Researcher: The target is an ASCH domain-containing protein from Bacteroidota: MNILKIVIKGEYFDQIAAKTKKFEYRETSPFWQSRLYDNLGKKRSYDKIEFINGYNKNARRMEVKYEGFNKKGELYHIFLGEILSVTK

The starting nanobody, numbered sequentially, is: EVQLVESGGGLVQPGRSLTLSCAASGFIFRFLDMGWYRQAPGKQRELVAAIIAGEPTYADSVKGRFTISRDNAKNSIYLQMNSLRPEDTALYYCAALDELVPNKEYWGQGTQVTVSS

The predicted pose of the binder on its target:
């Protein structure tokens, strides 16, 4: 079970939960490149994304199906699938 | 200015252990994603282990062998590497990022780990 963990602002967390936001943008940086590609330059496989609403220990969490990503210019476009769970 | 300084690398035999350390300096450490990344010759830099929102995550290739930890009082993270293999040979980088602030990430200069007979 491979999980891509993403910390996200509450505004965007709510948009994903409401199904009005279908993808997440992250800037093309060495940090994100290293999380999205393996050491051979092949895209990593993830089973799901866990979104975490900020860095507080009691942060809300949501899992969605990972649908891959595309690199477009200076951004990674991470595609969001089915909502699998939301912490109440 | 922010600096991340790795230490603890070296030459070790297969099956042995090493502990890497990364100390932050230059301001009060508050980055919430910190982790270890590595780059072997001819390969791209890859995630090894990170603490994200207080929770460790690991690359599949190191699960069960490596343990990441964090000591906030010392502004430091550590990587305990057990059962080392030749494939773990790489330059190991410490990195820090606040995922809520665009384009704010910091990298150390790296510490070499070589696993060879």
């Amino acid at each position: 079970m491979n999980i891509l963990k993403i910390v996200i602002k509450g505004e965007y967390f709510d948009q994903i939960a409401a199904k009005t936001k279908k993808f997440e943008y992250r800037e093309t940086s060495p940090f994100w490149q290293s999380r999205l590609y393996d050491n051979l330059g092949k895209k990593r496989s993830y089973d799901k994304i866990e979104f975490i609403n900020g860095y507080n220990k009691n942060a809300r969490r949501m899992e969605v199906k990972y649908e891959g990503f595309n690199k477009k210019g200076e951004l990674y476009h991470i595609f969001l699938g089915e909502i699998l769970s939301v912490t109440k | 200015e922010v600096q991340l300084v790795e230490s603890g690398g070296g030459l070790v035999q297969p099956g042995r252990s090493l502990t890497l350390s990364c100390a932050a300096s230059g301001f009060i450490f508050r980055f919430l994603d910190m982790g270890w990344y590595r780059q072997a010759p001819g390969k791209q830099r890859e995630l090894v282990a990170a603490i994200i929102a207080g929770e460790p995550t690991y690359a599949d290739s190191v699960k069960g062998r490596f343990t990441i930890s964090r000591d906030n009082a010392k502004n430091s993270i550590y990587l305990q590497m057990n059962s080392l293999r030749p494939e773990d040979t790489a330059l190991y980088y410490c990195a820090a990022l606040d995922e809520l602030v665009p384009n704010k990430e910091y990298w150390g200069q790296g510490t070499q780990v070589t696993v060879s007979s």

Modeller: All structures and binding effects here are computed, not measured.

Researcher: The first step pairs D33G in CDR1 with E55D in CDR2. What happens?

Modeller: The model makes binding less likely, so both are dropped. Glycine loses Asp33's hydrogen bond and packing with target Tyr55. The shorter Asp55 still touches target Lys5, but the salt bridges to Lys5 and Arg61 disappear, and the binder shifts. Either mutation could be responsible.

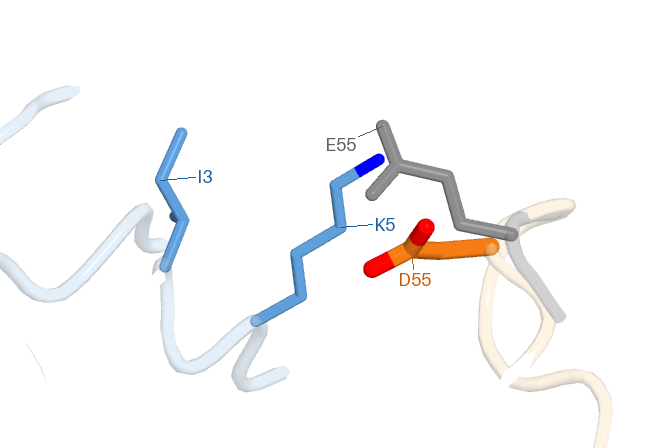
E55D near target Ile3 and Lys5, with the old binder overlaid on the new pose, the old side chain gray, the new orange and target residues blue. Only one of the repeated predictions is pictured each time, with dashes for its possible hydrogen bonds; some don't hold up in repeat predictions, and the text doesn't count them.

Researcher: What about L32Y in CDR1 with N103D in CDR3?

Modeller: That pair is far less likely to bind, by the model, and has no reliable placement. Leu32 only grazes target Tyr55, while Asn103 hydrogen-bonds to target Glu27. Aspartate might repel that glutamate, though its effect cannot be separated from the tyrosine's.

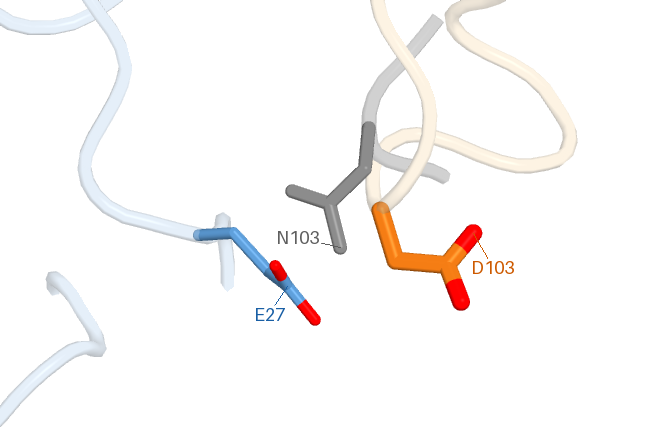
N103D beside target Glu27.

Researcher: And L32V with E55W?

Modeller: Predicted binding becomes far less likely, with no dependable pose. Tryptophan cannot replace Glu55's salt bridges to target Lys5 and Arg61, a plausible cost, although the valine may contribute.

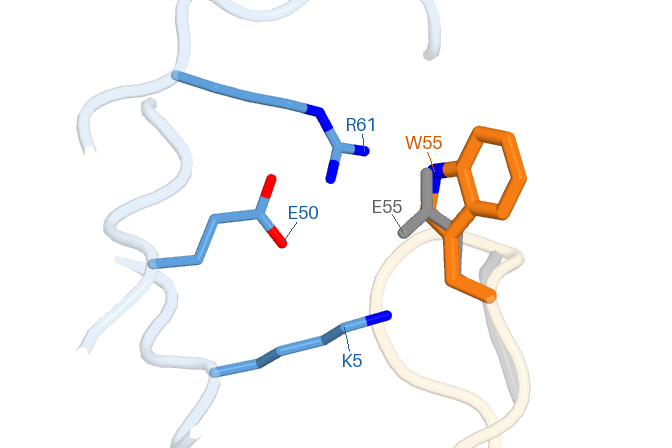
E55W overlaid on the earlier pose, near target Lys5, Glu50 and Arg61.

Researcher: What does A53L do in CDR2?

Modeller: It makes binding far less likely in the model. Ala53 rests against target Ile52, and with leucine the complex becomes uncertain. Leucine's shape may fit this spot poorly.

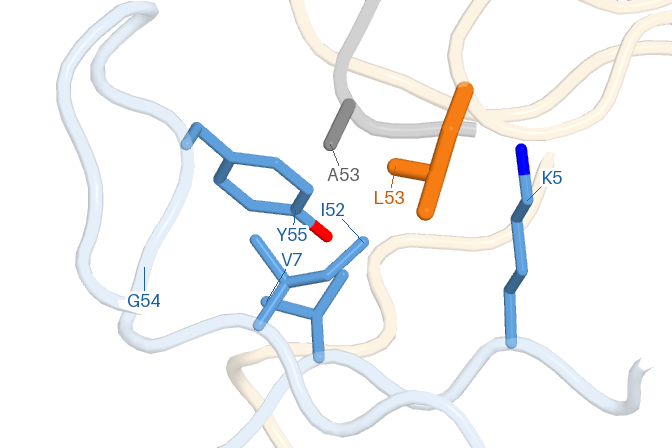
A53L among target Lys5, Val7, Ile52 and Tyr55.

Researcher: How does D98S in CDR3 fare?

Modeller: The model rates it far less likely to bind and cannot place it reliably. Asp98 only brushes target Tyr55, so the contacts don't explain this.

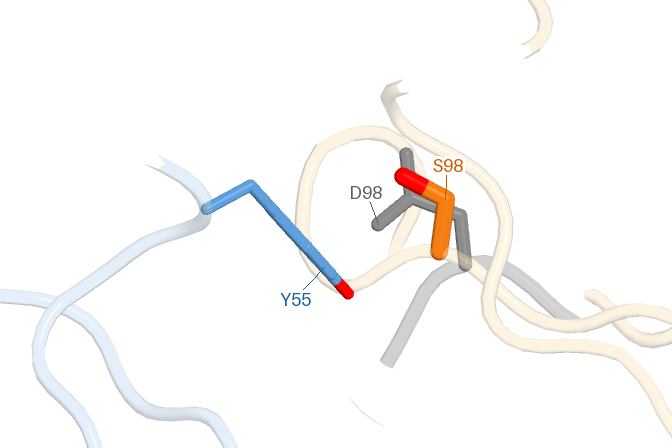
D98S beside target Tyr55.

Researcher: And next door, E99Q?

Modeller: This one is more likely to bind, by the model, and replaces the start as the best design so far. Glutamine keeps the hydrogen bond to target Val7's backbone and the packing against Val7 and Trp32. It gives up salt bridges to target Arg26 and Arg35, but touches Ile6, and its backbone now bonds to Arg26 as well as Tyr55. Binder Asn103 loses its bond to target Glu27. A neutral amide may suit this partly nonpolar site because it is easier to bury than a charge.

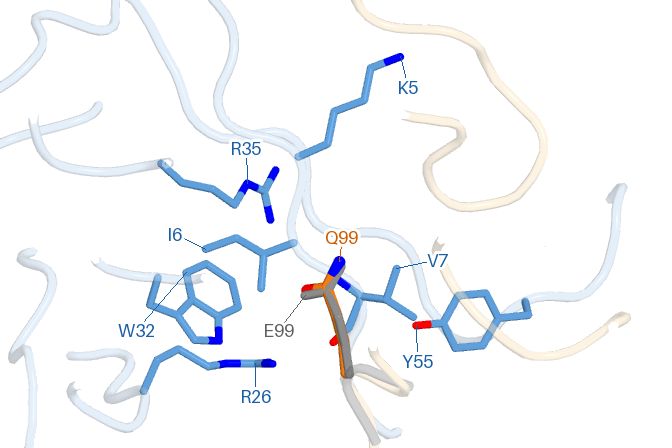
E99Q among target Val7, Arg26, Trp32, Arg35 and Tyr55.

Researcher: What comes of adding L97N and D98N in CDR3?

Modeller: The predicted chance of binding rises, and both are carried forward. Position 97 still lies against target Phe31, and 98 still skims target Tyr55. Binder Gln99 gains contact with target Phe31, while binder Arg45 loses a backbone hydrogen bond to target Ser34. These changes don't clearly explain the gain, and neither mutation can be credited alone.

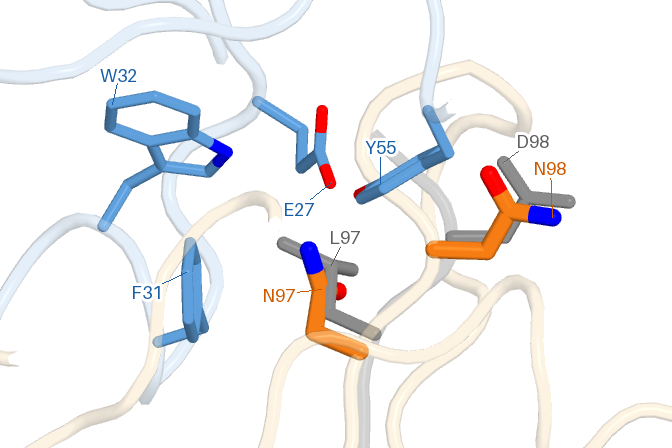
L97N and D98N near target Glu27, Phe31, Trp32 and Tyr55.

Researcher: Suppose those positions change again, to N97W and N98L?

Modeller: Binding is then far less likely, by the model, so both asparagines stay. Trp97 still meets target Phe31, but Leu98 has no lasting contact. In the framework, Tyr37 trades target Phe31 for Ser34, and Lys43 leaves target Asn39 and Leu40. The larger, nonpolar pair may disturb how the loop sits.

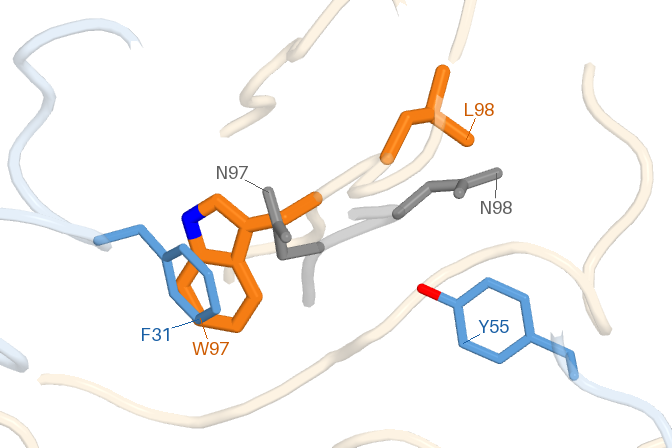
N97W and N98L near target Phe31 and Tyr55.

Researcher: Back in CDR1, what about D33F?

Modeller: The model finds it far less likely to bind and gives no trustworthy pose. Phenylalanine cannot make Asp33's hydrogen bond to target Tyr55. The earlier glycine also lacks it, which suggests this small polar side chain matters.

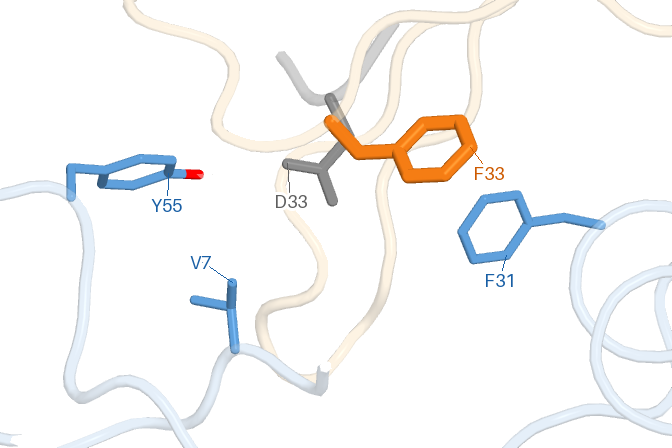
D33F near target Val7, Phe31 and Tyr55.

Researcher: And L100N in CDR3?

Modeller: Binding is predicted to be less likely, so leucine stays. Leu100 lies across target Val7, Ile8, Lys9 and Tyr55. Asparagine keeps the first three and hydrogen-bonds to Lys9's backbone, but loses Tyr55, which binder Asn98 now touches. The new bond apparently does not repay the lost nonpolar cover.

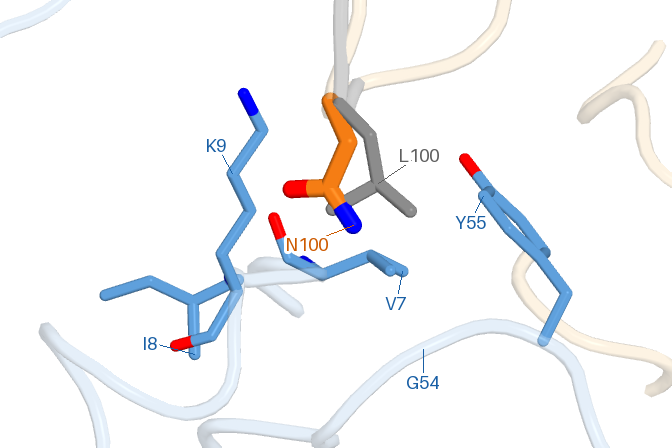
L100N against target Val7, Ile8, Lys9 and Tyr55.

Researcher: What happens with A53I in CDR2?

Modeller: By the model it is more likely to bind, and it becomes the best design so far. Where alanine reaches only target Ile52, isoleucine also reaches Lys5, Val7 and Tyr55. Binder Phe31 gains contact with target Tyr55, and binder Asp33 with target Phe31, while some framework contacts are lost. Leucine is equally large yet fares badly in the starting design, so isoleucine's branching near the backbone may matter, or the intervening CDR3 mutations may.

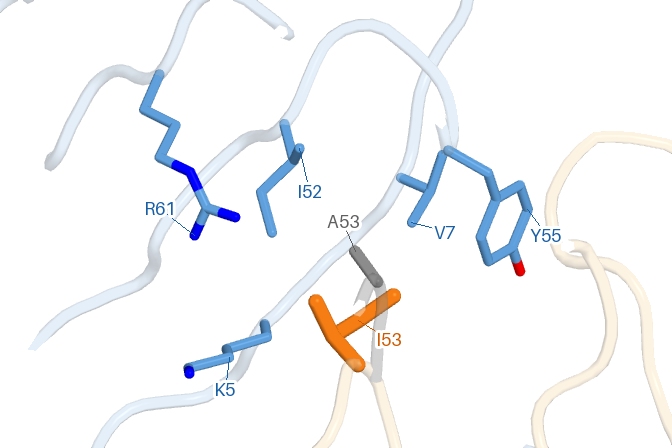
A53I among target Lys5, Val7, Ile52 and Tyr55.

Researcher: How does Q99V compare with that design?

Modeller: Its modelled chance of binding is far lower, and no convincing complex emerges. Valine's side chain cannot hydrogen-bond to target Val7's backbone, and is probably too short to span target Val7, Phe31 and Trp32 as glutamine does.

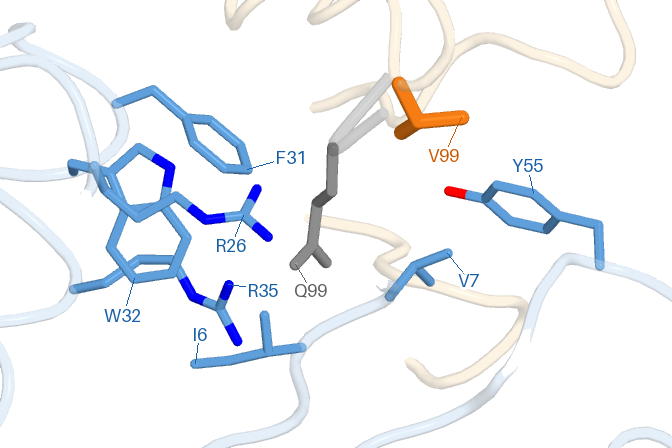
Q99V among target Val7, Arg26, Phe31 and Trp32.

Researcher: What about I52T in the binder's CDR2?

Modeller: It is far less likely to bind, according to the model. Binder Ile52 sits against target Phe31 and Arg35, whereas threonine holds no stable contact, and neighbouring Ile53 loses target Val7. The smaller, more polar side chain seems to leave this patch unfilled.

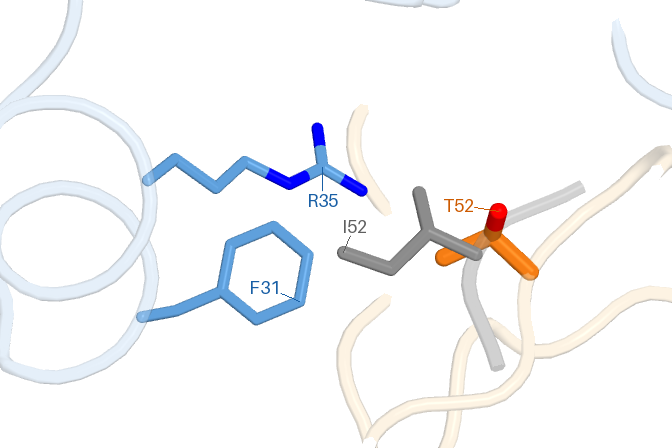
I52T near target Phe31 and Arg35.

Researcher: And I52E?

Modeller: The model puts binding as less likely, though the drop is smaller than with threonine. Glutamate replaces isoleucine's packing with salt bridges to target Lys5 and Arg35, and framework contacts rearrange, with Leu47 losing target Ser34 and Asn39. Charge pairing appears to compensate only partly, and isoleucine stays.

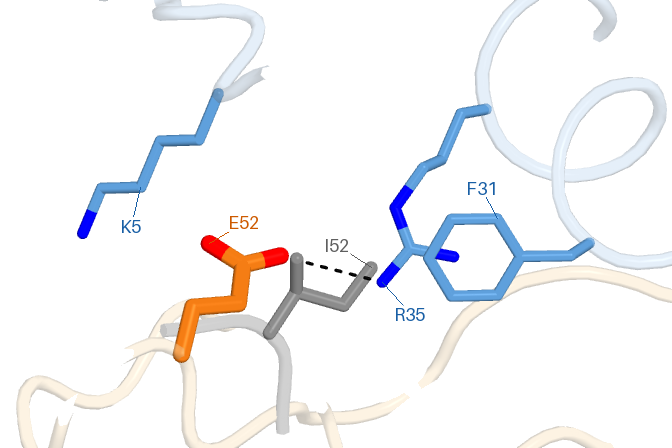
I52E near target Lys5, Phe31 and Arg35.

Researcher: What does R30V do in CDR1?

Modeller: Predicted binding is about as likely as before, and the mutation is not kept. Arg30 only skirts target Tyr55 and Asn56, and valine skirts Tyr55, so there seems little to lose.

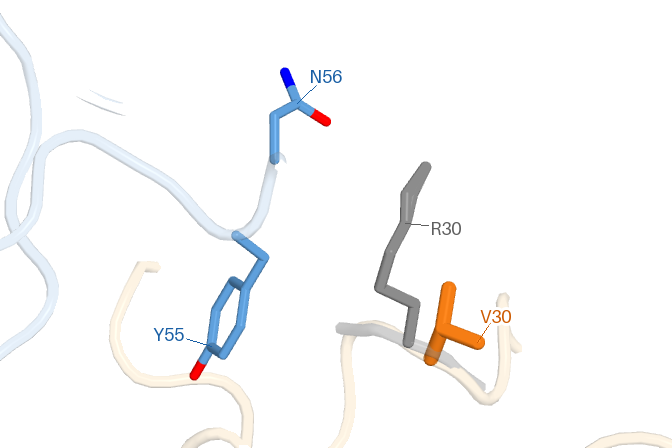
R30V near target Tyr55 and Asn56.

Researcher: And F31W in the same loop?

Modeller: The model sees essentially no change in the chance of binding, so phenylalanine remains. Either ring leans on target Tyr55, suggesting the larger one adds little. Framework Glu46 gains a hydrogen bond to target Asn39 without evident benefit.

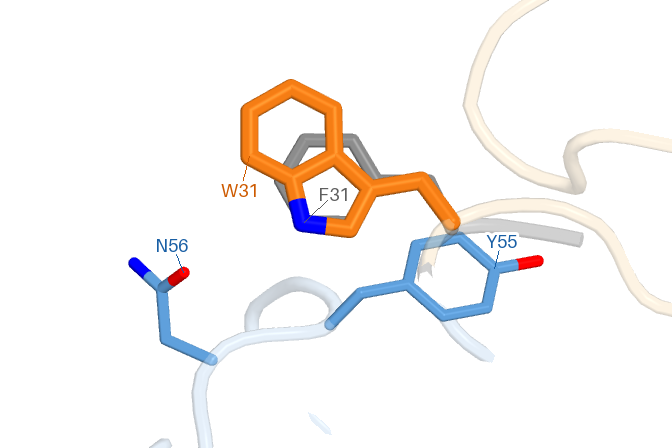
F31W near target Tyr55 and Asn56.

Researcher: How does the step to I52L go?

Modeller: It leaves the nanobody less likely to bind, by the model. Leucine contacts target Lys5, Val7 and Tyr55 instead of Phe31 and Arg35. Binder Asp33 gains a salt bridge to target Arg35, but both it and binder Phe31 lose target Tyr55. Shape, as well as nonpolar character, appears to count here.

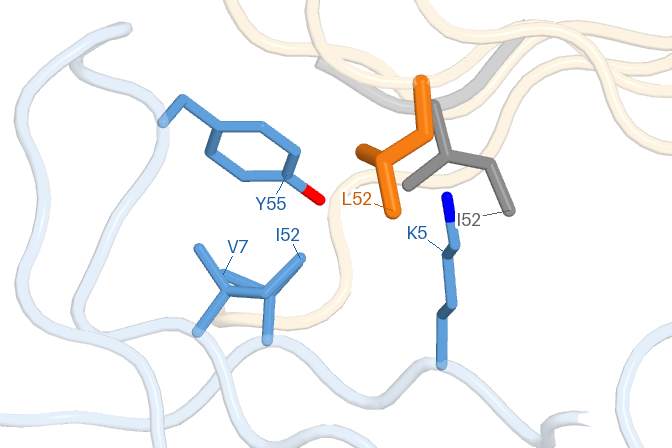
I52L near target Lys5, Val7, Ile52 and Tyr55, with the old binder overlaid on the new pose.

Researcher: What about R30N?

Modeller: The predicted likelihood of binding holds about level, and arginine stays. Like valine, asparagine makes only glancing contact with target Tyr55, consistent with a tolerant position at the rim.

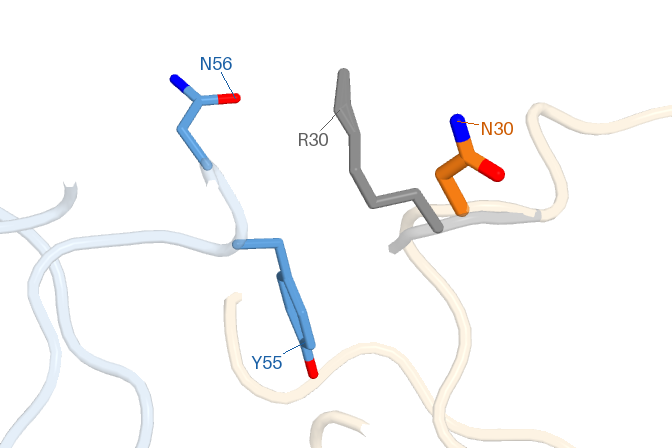
R30N near target Tyr55 and Asn56.

Researcher: And N97P in CDR3?

Modeller: It is about equally likely to bind in the model, and is not adopted. Proline keeps the contact with target Phe31, although the binder shifts. Binder Leu32 takes over from binder Phe31 against target Tyr55, one of several exchanges that may cancel out.

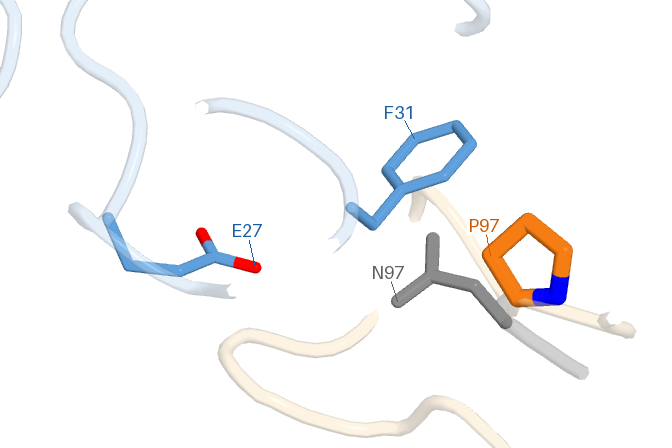
N97P near target Glu27 and Phe31.

Researcher: Which design is best overall?

Modeller: The one carrying A53I, L97N, D98N and E99Q. By the model it is far more likely to bind than the start, and its interface is predicted with confidence.

Its sequence is: EVQLVESGGGLVQPGRSLTLSCAASGFIFRFLDMGWYRQAPGKQRELVAAIIIGEPTYADSVKGRFTISRDNAKNSIYLQMNSLRPEDTALYYCAANNQLVPNKEYWGQGTQVTVSS

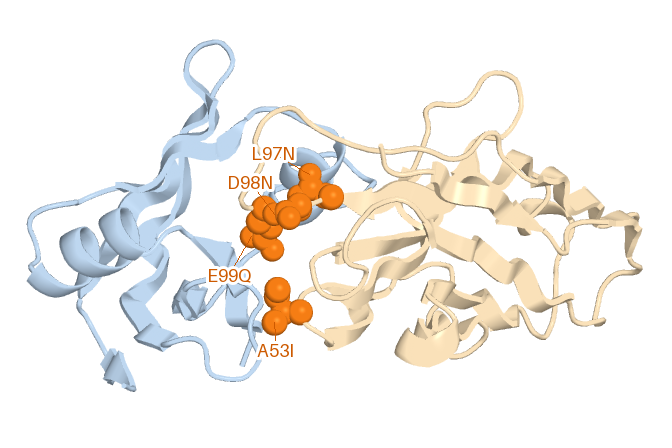
The final complex, with the target pale blue, the binder pale orange and the side chains from A53I, L97N, D98N and E99Q as orange spheres.

Researcher: So what does this target want from a binder?

Modeller: The predictions favor well-fitted packing around target Val7, Phe31 and Tyr55, supported by hydrogen bonds. In CDR3, that means glutamine at 99, long and neutral, bonding to target Val7's backbone, and leucine at 100 covering the adjacent surface. Asparagines at 97 and 98 do well together, and proline is tolerated at 97. Binder Asn103 meets target Glu27, and binder Glu105 bonds to target Ser29 and the backbone of Phe31.

In CDR2, they favor isoleucine at both 52 and 53, with Glu55 retained opposite target Lys5. In CDR1, they favor Asp33 for its hydrogen bond to target Tyr55, while 31 accepts either aromatic ring tried and 30 is permissive. Framework Tyr37, Glu46 and Leu47 meet the target around Ser34 and Asn39, though no mutation tests them.

The predictions argue against leucine at 52 or 53, polar replacements at 52 or 100, phenylalanine at 33, serine at 98, valine at 99, and tryptophan at 97 paired with leucine at 98. In these models, a new salt bridge or hydrogen bond does not make up for the packing it displaces at 52 or 100.